W67, a large tryptophan on a short helix, is the most distinctive residue of this site on a KARI N-terminal Rossmann domain-containing protein from Bacillaceae. Target V66, V70 and D71 share its helix, while I23, L76 and V78 lie on strands.

Target sequence: MIKQRDSEDLIHLYFRNKTVAIIGYDEQGYQHAKKLREMNAEVLVVLREGTEDVHWKKEGFEVISVWEAVDRAHILQVW

Starting antibody Fv: VH: QVQLQESGPGLVKPSETLSLTCTVSGYAINPNYFYGWIRQPPGKGLEWIGSILGVGVTFYNPSLKTRVTISVDTSKNQFSLKLSSVTAADTAVYYCARNGGIRRGGRRRRIFAFYIWGQGTMVTVSS VL: QSALTQPPSASGSPGQSVTISCTGTSSDIGGYNAVSWYQQHPGKAPKLMIYEVSNRPSGVPDRFSGSKSGNTASLTVSGLQAEDEADYYCSSISSSPRFVFGGGTKLTVL

Here is the predicted structure of the unmutated complex.
Amino acid sequence: MIKQRDSEDLIHLYFRNKTVAIIGYDEQGYQHAKKLREMNAEVLVVLREGTEDVHWKKEGFEVISVWEAVDRAHILQVW
Amino acid sequence: QVQLQESGPGLVKPSETLSLTCTVSGYAINPNYFYGWIRQPPGKGLEWIGSILGVGVTFYNPSLKTRVTISVDTSKNQFSLKLSSVTAADTAVYYCARNGGIRRGGRRRRIFAFYIWGQGTMVTVSS
Amino acid sequence: QSALTQPPSASGSPGQSVTISCTGTSSDIGGYNAVSWYQQHPGKAPKLMIYEVSNRPSGVPDRFSGSKSGNTASLTVSGLQAEDEADYYCSSISSSPRFVFGGGTKLTVL
């Protein structure tokens, strides 16, 4: 009998110790960013020019430029 | 060895859409590189038109933004430029280019400079 | 109209040094260490000579050097040779996320 890891354990392993940059978002992107942090990813956020970042920073997210995101991230995602 | 090659019509009529494709060979289009279009009118300087990250996010020169669309097709390993409503002022050599990458300590670091260029293709806008 | 200001021309005799300036703002050259310089011979694509202010790609001679102070970047070509006669463009990234180019400088070797 072969034991199978559940899909959540494999997803957590994939994102563990990864830096993920979330580019440009709305409430769906915010919820995704929170989910990634629960998976032990480092989450960086790139907001649209002129967008207020206080909400994201208050929740503990690092808000950066696209230039920093490309330099630092293993994974870029558009939400 | 990464190579970029522009292709498309060399002559476009005024008011029509200029359409170019850049074929990337030797390396797959990568989500974390910028793929750019730069043009040069005869006897004039370089003008950045726009860029696309391989993941699909676009950035445009504000002076051209309303007329420019840049897209990527990873299945064909190509990225493209469409410039609508052209006039004689859009006559230029069009280059595609990609930024550089350097390995340091086992990680690849991106350089925000266009290291790899196509040879350029002349597009003339004329009746 | 270019986002970065370069002199339209520069000249020097063989063996001399020539410096080309590139002036931007705090939103590009002043705000980032991402100045690059391109050499372009007639009929050819630009070639990257300097990136990140002062670094040379492999194959670029060390007589090409770069620096910046405040909002102004400089390219210095020392030991000037005939093949250095070309157009030179500076470039940077900006906080309004885009790439910007200078207007170009025609370097003449006398």

Numbering is sequential along each chain. Nothing here is measured: all structures and effects on binding are model predictions. Each design is compared with the baseline, the best so far.

## Design 1: light-chain 99

Light-chain F99, in CDR-L3, packs against target W67. Is the F99->Q variant worse at binding than the baseline?

Result: Yes, it is predicted to be worse, and is set aside. The model cannot place it confidently. A polar amide probably replaces the aromatic contact poorly.

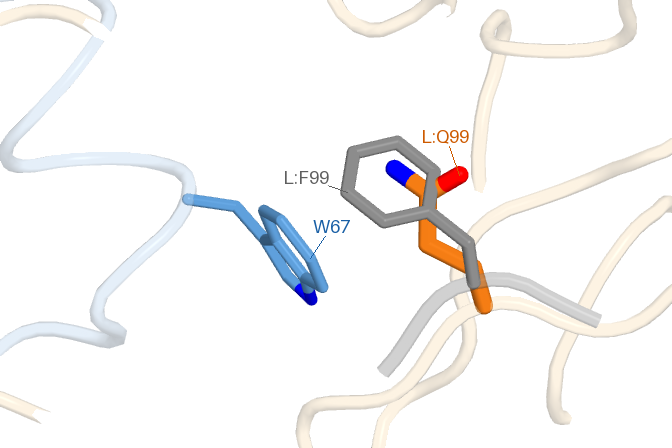
Light-chain F99->Q near target W67, with the old side chain gray, the new one orange and the target blue. Dashes in these pictures mark polar contacts in a single prediction; the discussion ignores those that don't recur across predictions.

## Design 2: heavy-chain 34

Heavy-chain F34, in CDR-H1, rests on target W67 and V70. How would F34->Y change the interaction?

Result: It would weaken it greatly, the model predicts. No reliable pose emerges. The added hydroxyl may be crowded or lack a partner in this hydrophobic spot.

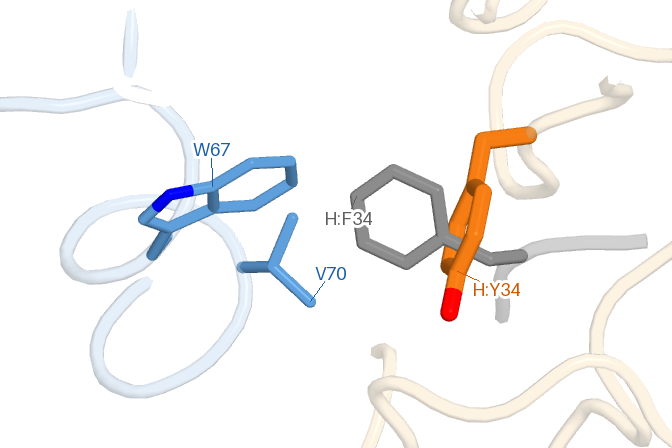
Heavy-chain F34->Y with target W67 and V70.

## Design 3: light-chain 32

Light-chain Y32, in CDR-L1, lies against target W67. What verdict would you give Y32->H?

Result: Strongly unfavourable; predicted binding falls steeply. The pose is uncertain, but a smaller, more polar ring plausibly covers the tryptophan less well.

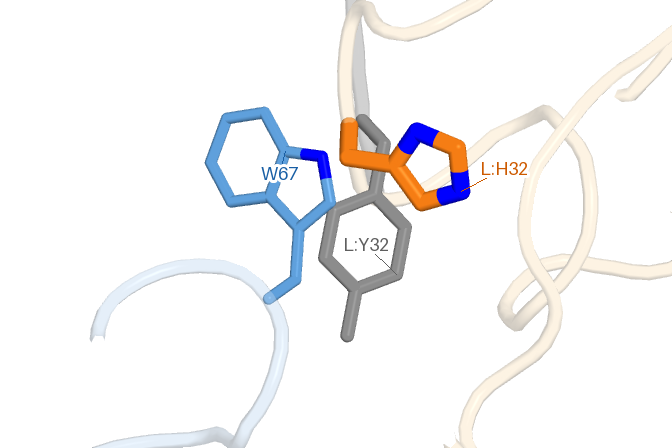
Light-chain Y32->H with target W67.

## Design 4: heavy-chain 59

Heavy-chain F59, in CDR-H2, contacts target V66. Were the binder to carry F59->Q, how would it fare?

Result: Likely far worse than the baseline, with no dependable pose in the model. Flexible, polar glutamine presumably offers the valine less than a flat ring does.

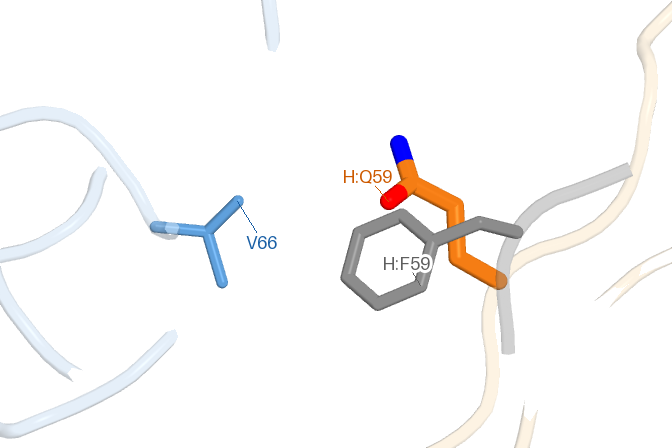
Heavy-chain F59->Q, laid onto the earlier pose, with target V66.

## Design 5: light-chain 97

Light-chain P97, in CDR-L3, sits against target V66 and W67. What would you expect from P97->V?

Result: Expect much weaker binding. The model settles on no clear pose. Valine is also nonpolar, so proline's shape or its hold on the loop backbone may be what matters.

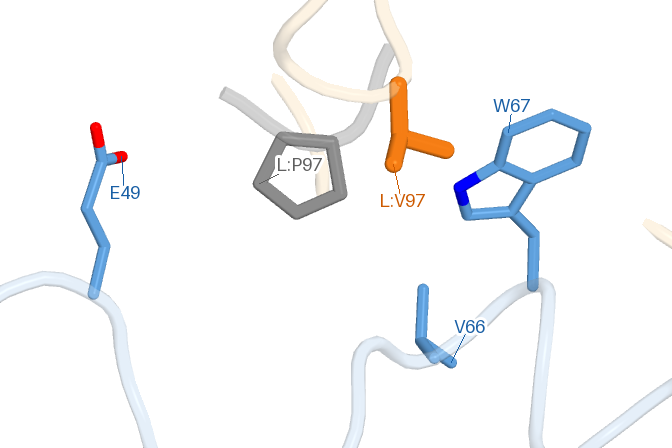
Light-chain P97->V with target E49, V66 and W67.

## Design 6: light-chain 98

Light-chain R98, in CDR-L3, only grazes target W67. Does R98->G bind worse than the baseline?

Result: Yes, by prediction, and its placement is uncertain. So slight a contact hardly explains the loss; glycine may loosen the loop.

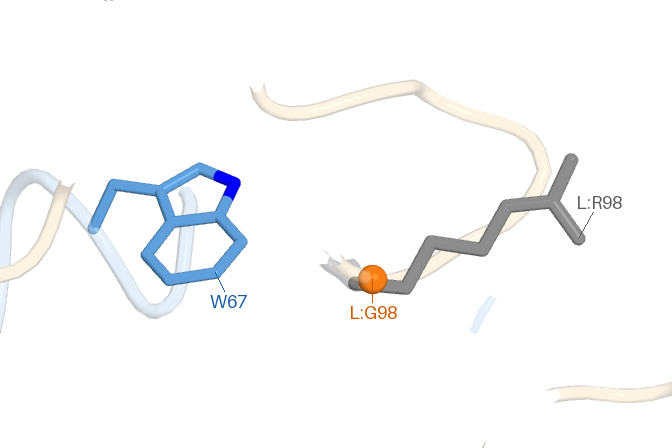
Light-chain R98->G, laid onto the earlier pose, with target W67.

## Design 7: heavy-chain 106

Heavy-chain G106, in CDR-H3, has no lasting target contact. How would G106->P affect the interaction?

Result: It likely wouldn't change it, and the start remains the baseline. Proline also stays clear of the target. Heavy-chain R110 gains a backbone hydrogen bond to target D71, with no evident benefit.

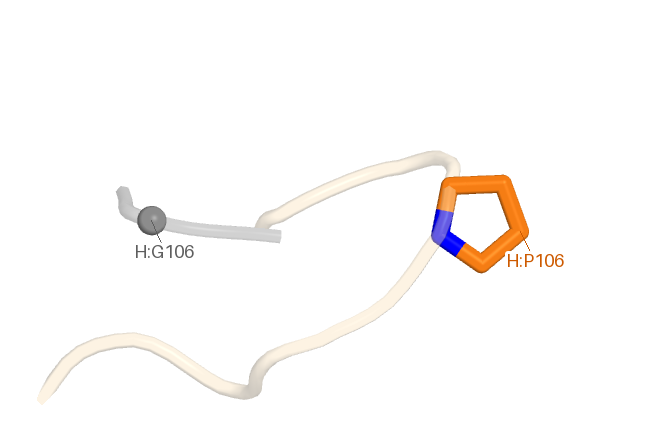
Heavy-chain G106->P, with the old binder laid onto the new pose and no target residue close enough to draw.

## Design 8: heavy-chain 59

Heavy-chain F59 packs against target V66. What is your verdict on F59->Y?

Result: Favourable; predicted binding goes up, and this becomes the baseline. Tyrosine keeps the V66 contact, and light-chain R98 gains a salt bridge with target E49. Unlike glutamine, tyrosine preserves the ring, and the new charge pair may supply the gain.

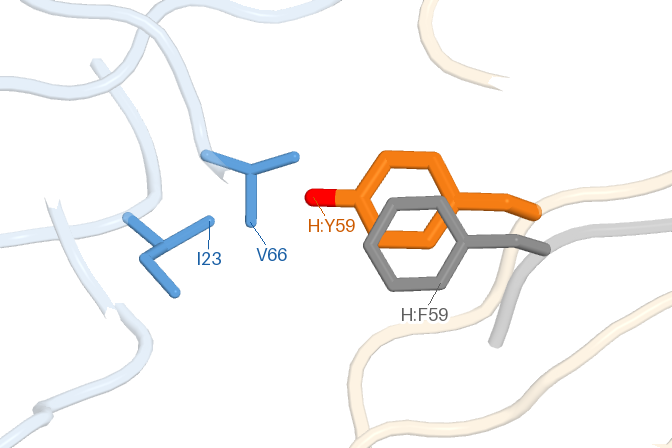
Heavy-chain F59->Y with target I23 and V66.

## Design 9: light-chain 93

Light-chain I93, in CDR-L3, presses on target W67. How would a binder carrying I93->A fare?

Result: Likely far worse than the baseline. No trustworthy pose is found. Alanine's lone methyl group probably leaves a gap beside the tryptophan.

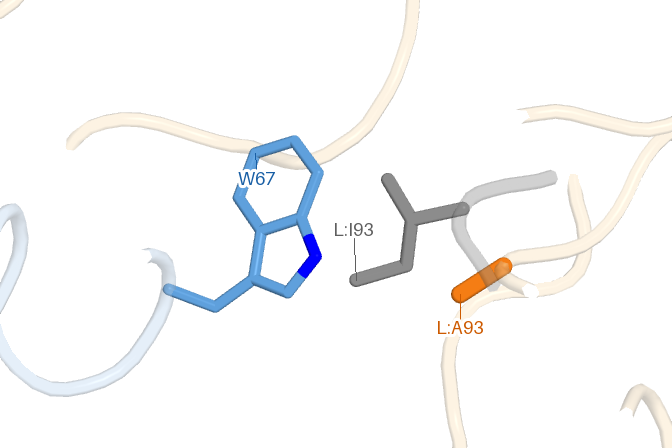
Light-chain I93->A with target W67.

## Design 10: heavy-chain 34

In the current baseline, heavy-chain F34 touches target V66, W67 and V70. What would you expect from F34->Y here?

Result: Expect much weaker binding, again without a reliable pose. The same loss in both backgrounds suggests this patch tolerates the hydroxyl poorly.

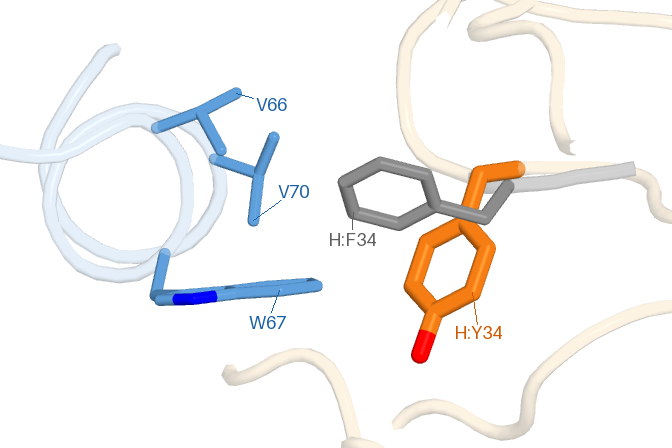
Heavy-chain F34->Y, laid onto the earlier pose, with target V66, W67 and V70.

## Design 11: CDR-H1 and CDR-L3

Heavy-chain N32 hydrogen-bonds to the backbone of target V70 and touches L76. Heavy-chain F34 covers target V66, W67 and V70, and light-chain I93 meets W67. Is a variant with heavy-chain N32->Y and F34->Y plus light-chain I93->V worse than the baseline?

Result: Yes, far worse in the prediction, and the pose is unresolved. F34->Y alone is enough for a large loss, so the other changes cannot be judged.

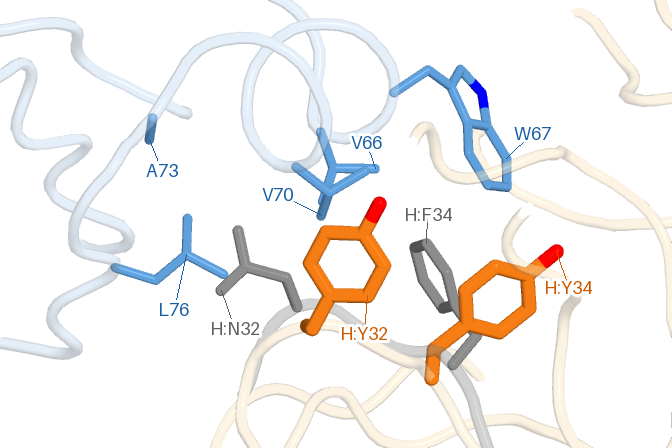
Heavy-chain N32->Y and F34->Y, laid onto the earlier pose, with target V66, W67, V70, A73 and L76.

## Design 12: CDR-H2, CDR-H3 and CDR-L3

Heavy-chain Y59 contacts target V66, heavy-chain F112 contacts W67 and V70, and light-chain S96 brushes E49. How would heavy-chain Y59->R and F112->L with light-chain S96->P change the interaction?

Result: They would weaken it greatly in the model, which finds no convincing pose. Losing aromatic rings and constraining CDR-L3 could each contribute.

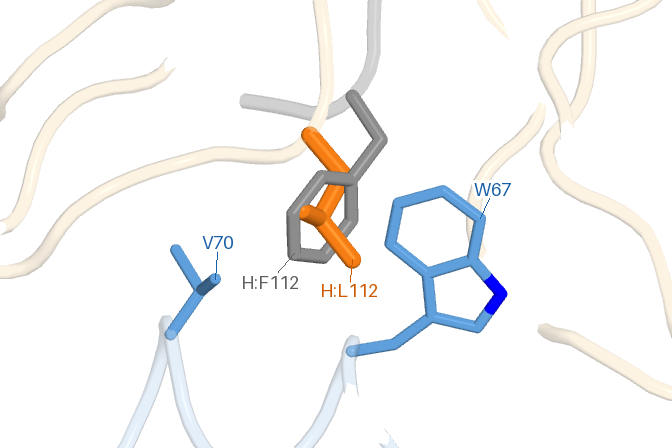
Heavy-chain F112->L with target W67 and V70.

## Design 13: heavy-chain 32

Heavy-chain N32, in CDR-H1, hydrogen-bonds to the backbone of target V70 and rests on L76. What verdict would you give N32->H?

Result: Favourable; computed binding rises, and the change joins the baseline. Histidine keeps both contacts, so they do not explain the gain. Its ring may fit the leucine better while still donating a hydrogen bond.

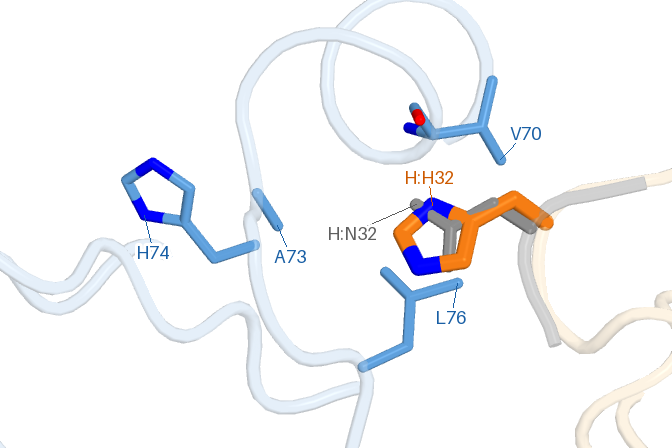
Heavy-chain N32->H with target V70, A73, H74 and L76.

## Design 14: light-chain 94

Light-chain S94, in CDR-L3, hydrogen-bonds through its backbone to target W67. How would the binder fare with S94->W?

Result: Likely worse than the baseline. The modelled bond survives, leaving the loss unexplained by contacts. This loop position may simply suit a small, neutral side chain.

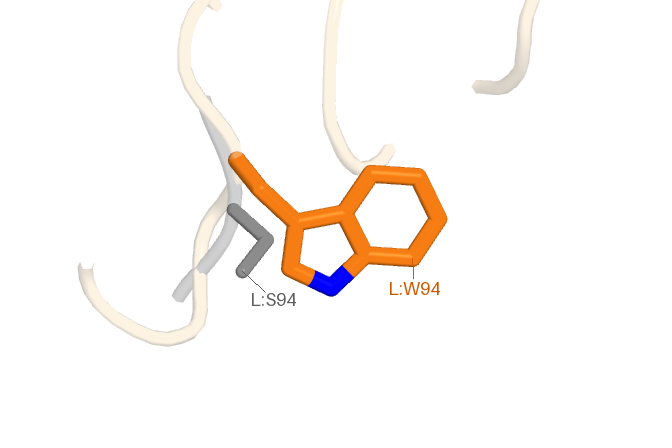
Light-chain S94->W, with no target residue close enough to draw.

## Design 15: heavy-chain 110

Heavy-chain R110, in CDR-H3, lies against target V70 and D71, and its backbone hydrogen-bonds to D71. What would you expect from R110->T?

Result: Expect roughly unchanged binding; the baseline keeps arginine. Threonine loses the D71 packing but retains the V70 contact and backbone bond, suggesting the charge is dispensable.

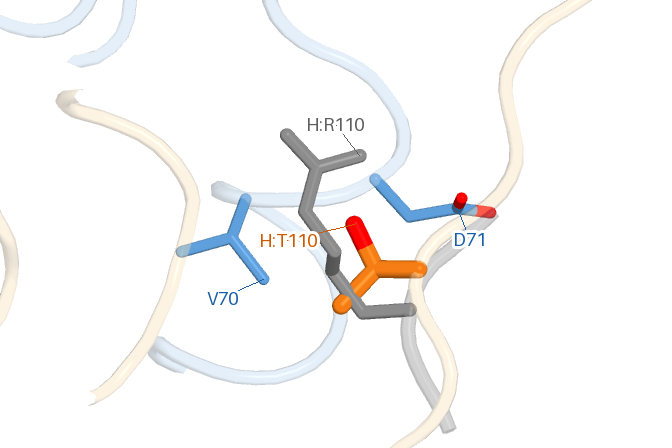
Heavy-chain R110->T with target V70 and D71.

## Design 16: CDR-H3 and CDR-L3

Heavy-chain G101 makes no steady contact, heavy-chain R108 skims target D71, and light-chain I93 packs against W67. Is a variant with heavy-chain G101->R and R108->S plus light-chain I93->V worse than the baseline?

Result: Yes, it is predicted to be far worse. Heavy-chain R101 and S108 make no lasting contact, while light-chain V93 still reaches target W67. Looser packing would fit the I93->A result, but the CDR-H3 changes could also be responsible.

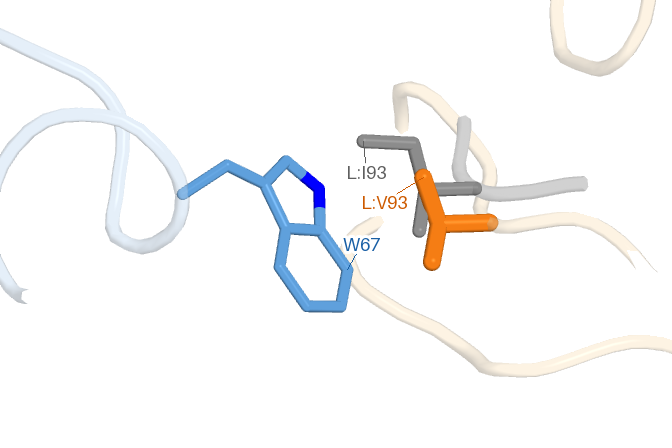
Light-chain I93->V with target W67.

## Design 17: CDR-H2 and CDR-H3

On the heavy chain, V57 touches target I23 and V78, G101 has no steady contact, and R109 grazes target D71. How would V57->A, G101->S and R109->T together change the interaction?

Result: They are predicted to strengthen it, and all enter the baseline. Heavy-chain A57 keeps only the I23 contact, S101 stays off the target, and T109 packs against D71. Shorter side chains may allow a closer fit, though no single change can be credited.

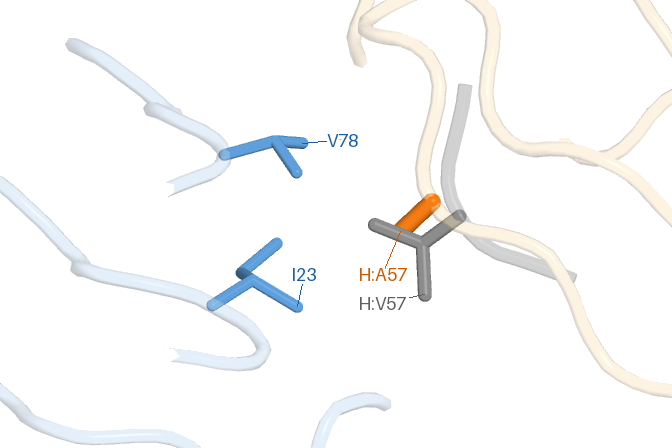
Heavy-chain V57->A with target I23 and V78.

## Design 18: CDR-H3 and CDR-L3

Heavy-chain T109 rests on target D71, heavy-chain F112 covers W67 and V70, and the light-chain S94 backbone bonds to W67. What is your verdict on heavy-chain T109->R and F112->A with light-chain S94->D?

Result: Unfavourable; predicted binding goes down. Heavy-chain R109 still meets target D71, but A112 keeps only W67, and light-chain D94 loses the hydrogen bond. Heavy-chain R110 also leaves target V70, and light-chain Y32 leaves W67. The grip on the helix appears to loosen, though the cause cannot be isolated.

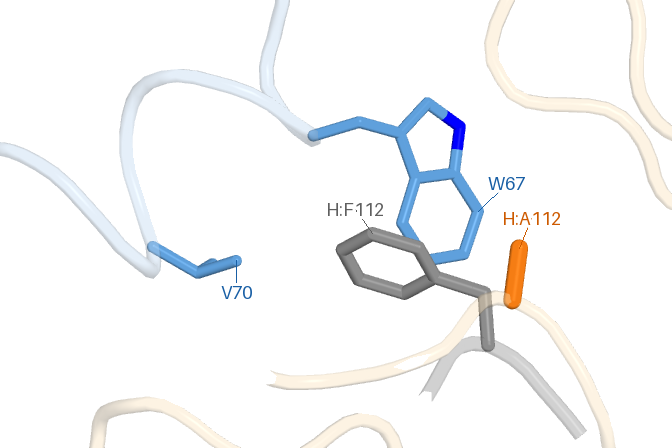
Heavy-chain F112->A with target W67 and V70.

## What the target wants

Design 17 is the best overall, carrying heavy-chain N32->H, V57->A, F59->Y, G101->S and R109->T. It is predicted to bind far better than the start, with a confidently modelled interface.

Final sequence: VH: QVQLQESGPGLVKPSETLSLTCTVSGYAINPHYFYGWIRQPPGKGLEWIGSILGVGATYYNPSLKTRVTISVDTSKNQFSLKLSSVTAADTAVYYCARNGSIRRGGRRTRIFAFYIWGQGTMVTVSS VL: QSALTQPPSASGSPGQSVTISCTGTSSDIGGYNAVSWYQQHPGKAPKLMIYEVSNRPSGVPDRFSGSKSGNTASLTVSGLQAEDEADYYCSSISSSPRFVFGGGTKLTVL

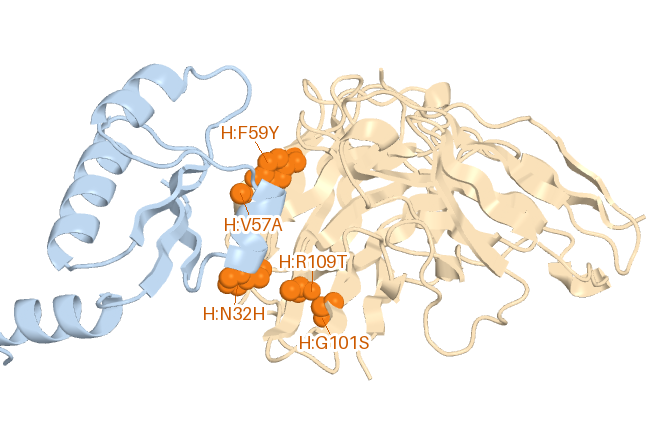
The final complex, with the target pale blue, the binder pale orange and side chains that differ from the start as orange spheres.

The predictions favour a snug, largely nonpolar enclosure for target W67: aromatic light-chain Y32 and F99, branched I93 and rigid P97, with small S94 lending a backbone hydrogen bond. Heavy-chain F34 and F112 extend this cover to target V70, and heavy-chain 59 suits a ring, preferably tyrosine, against V66.

Around that core, they favour heavy-chain H32, which packs on target L76 and hydrogen-bonds to the V70 and H74 backbone. Aliphatic heavy-chain L53, V55 and A57 cover target V70, L76, V78 and I23. Heavy-chain R107, T109 and R110 engage target D71, and heavy-chain K65 forms the final model's salt bridge with E49. Heavy-chain 106 and 110 each tolerate the substitution tried.

The predictions argue against a hydroxyl at heavy-chain 34, glutamine at heavy-chain 59, glycine at light-chain 98, tryptophan at light-chain 94, and smaller or more polar replacements for the side chains packed around target W67.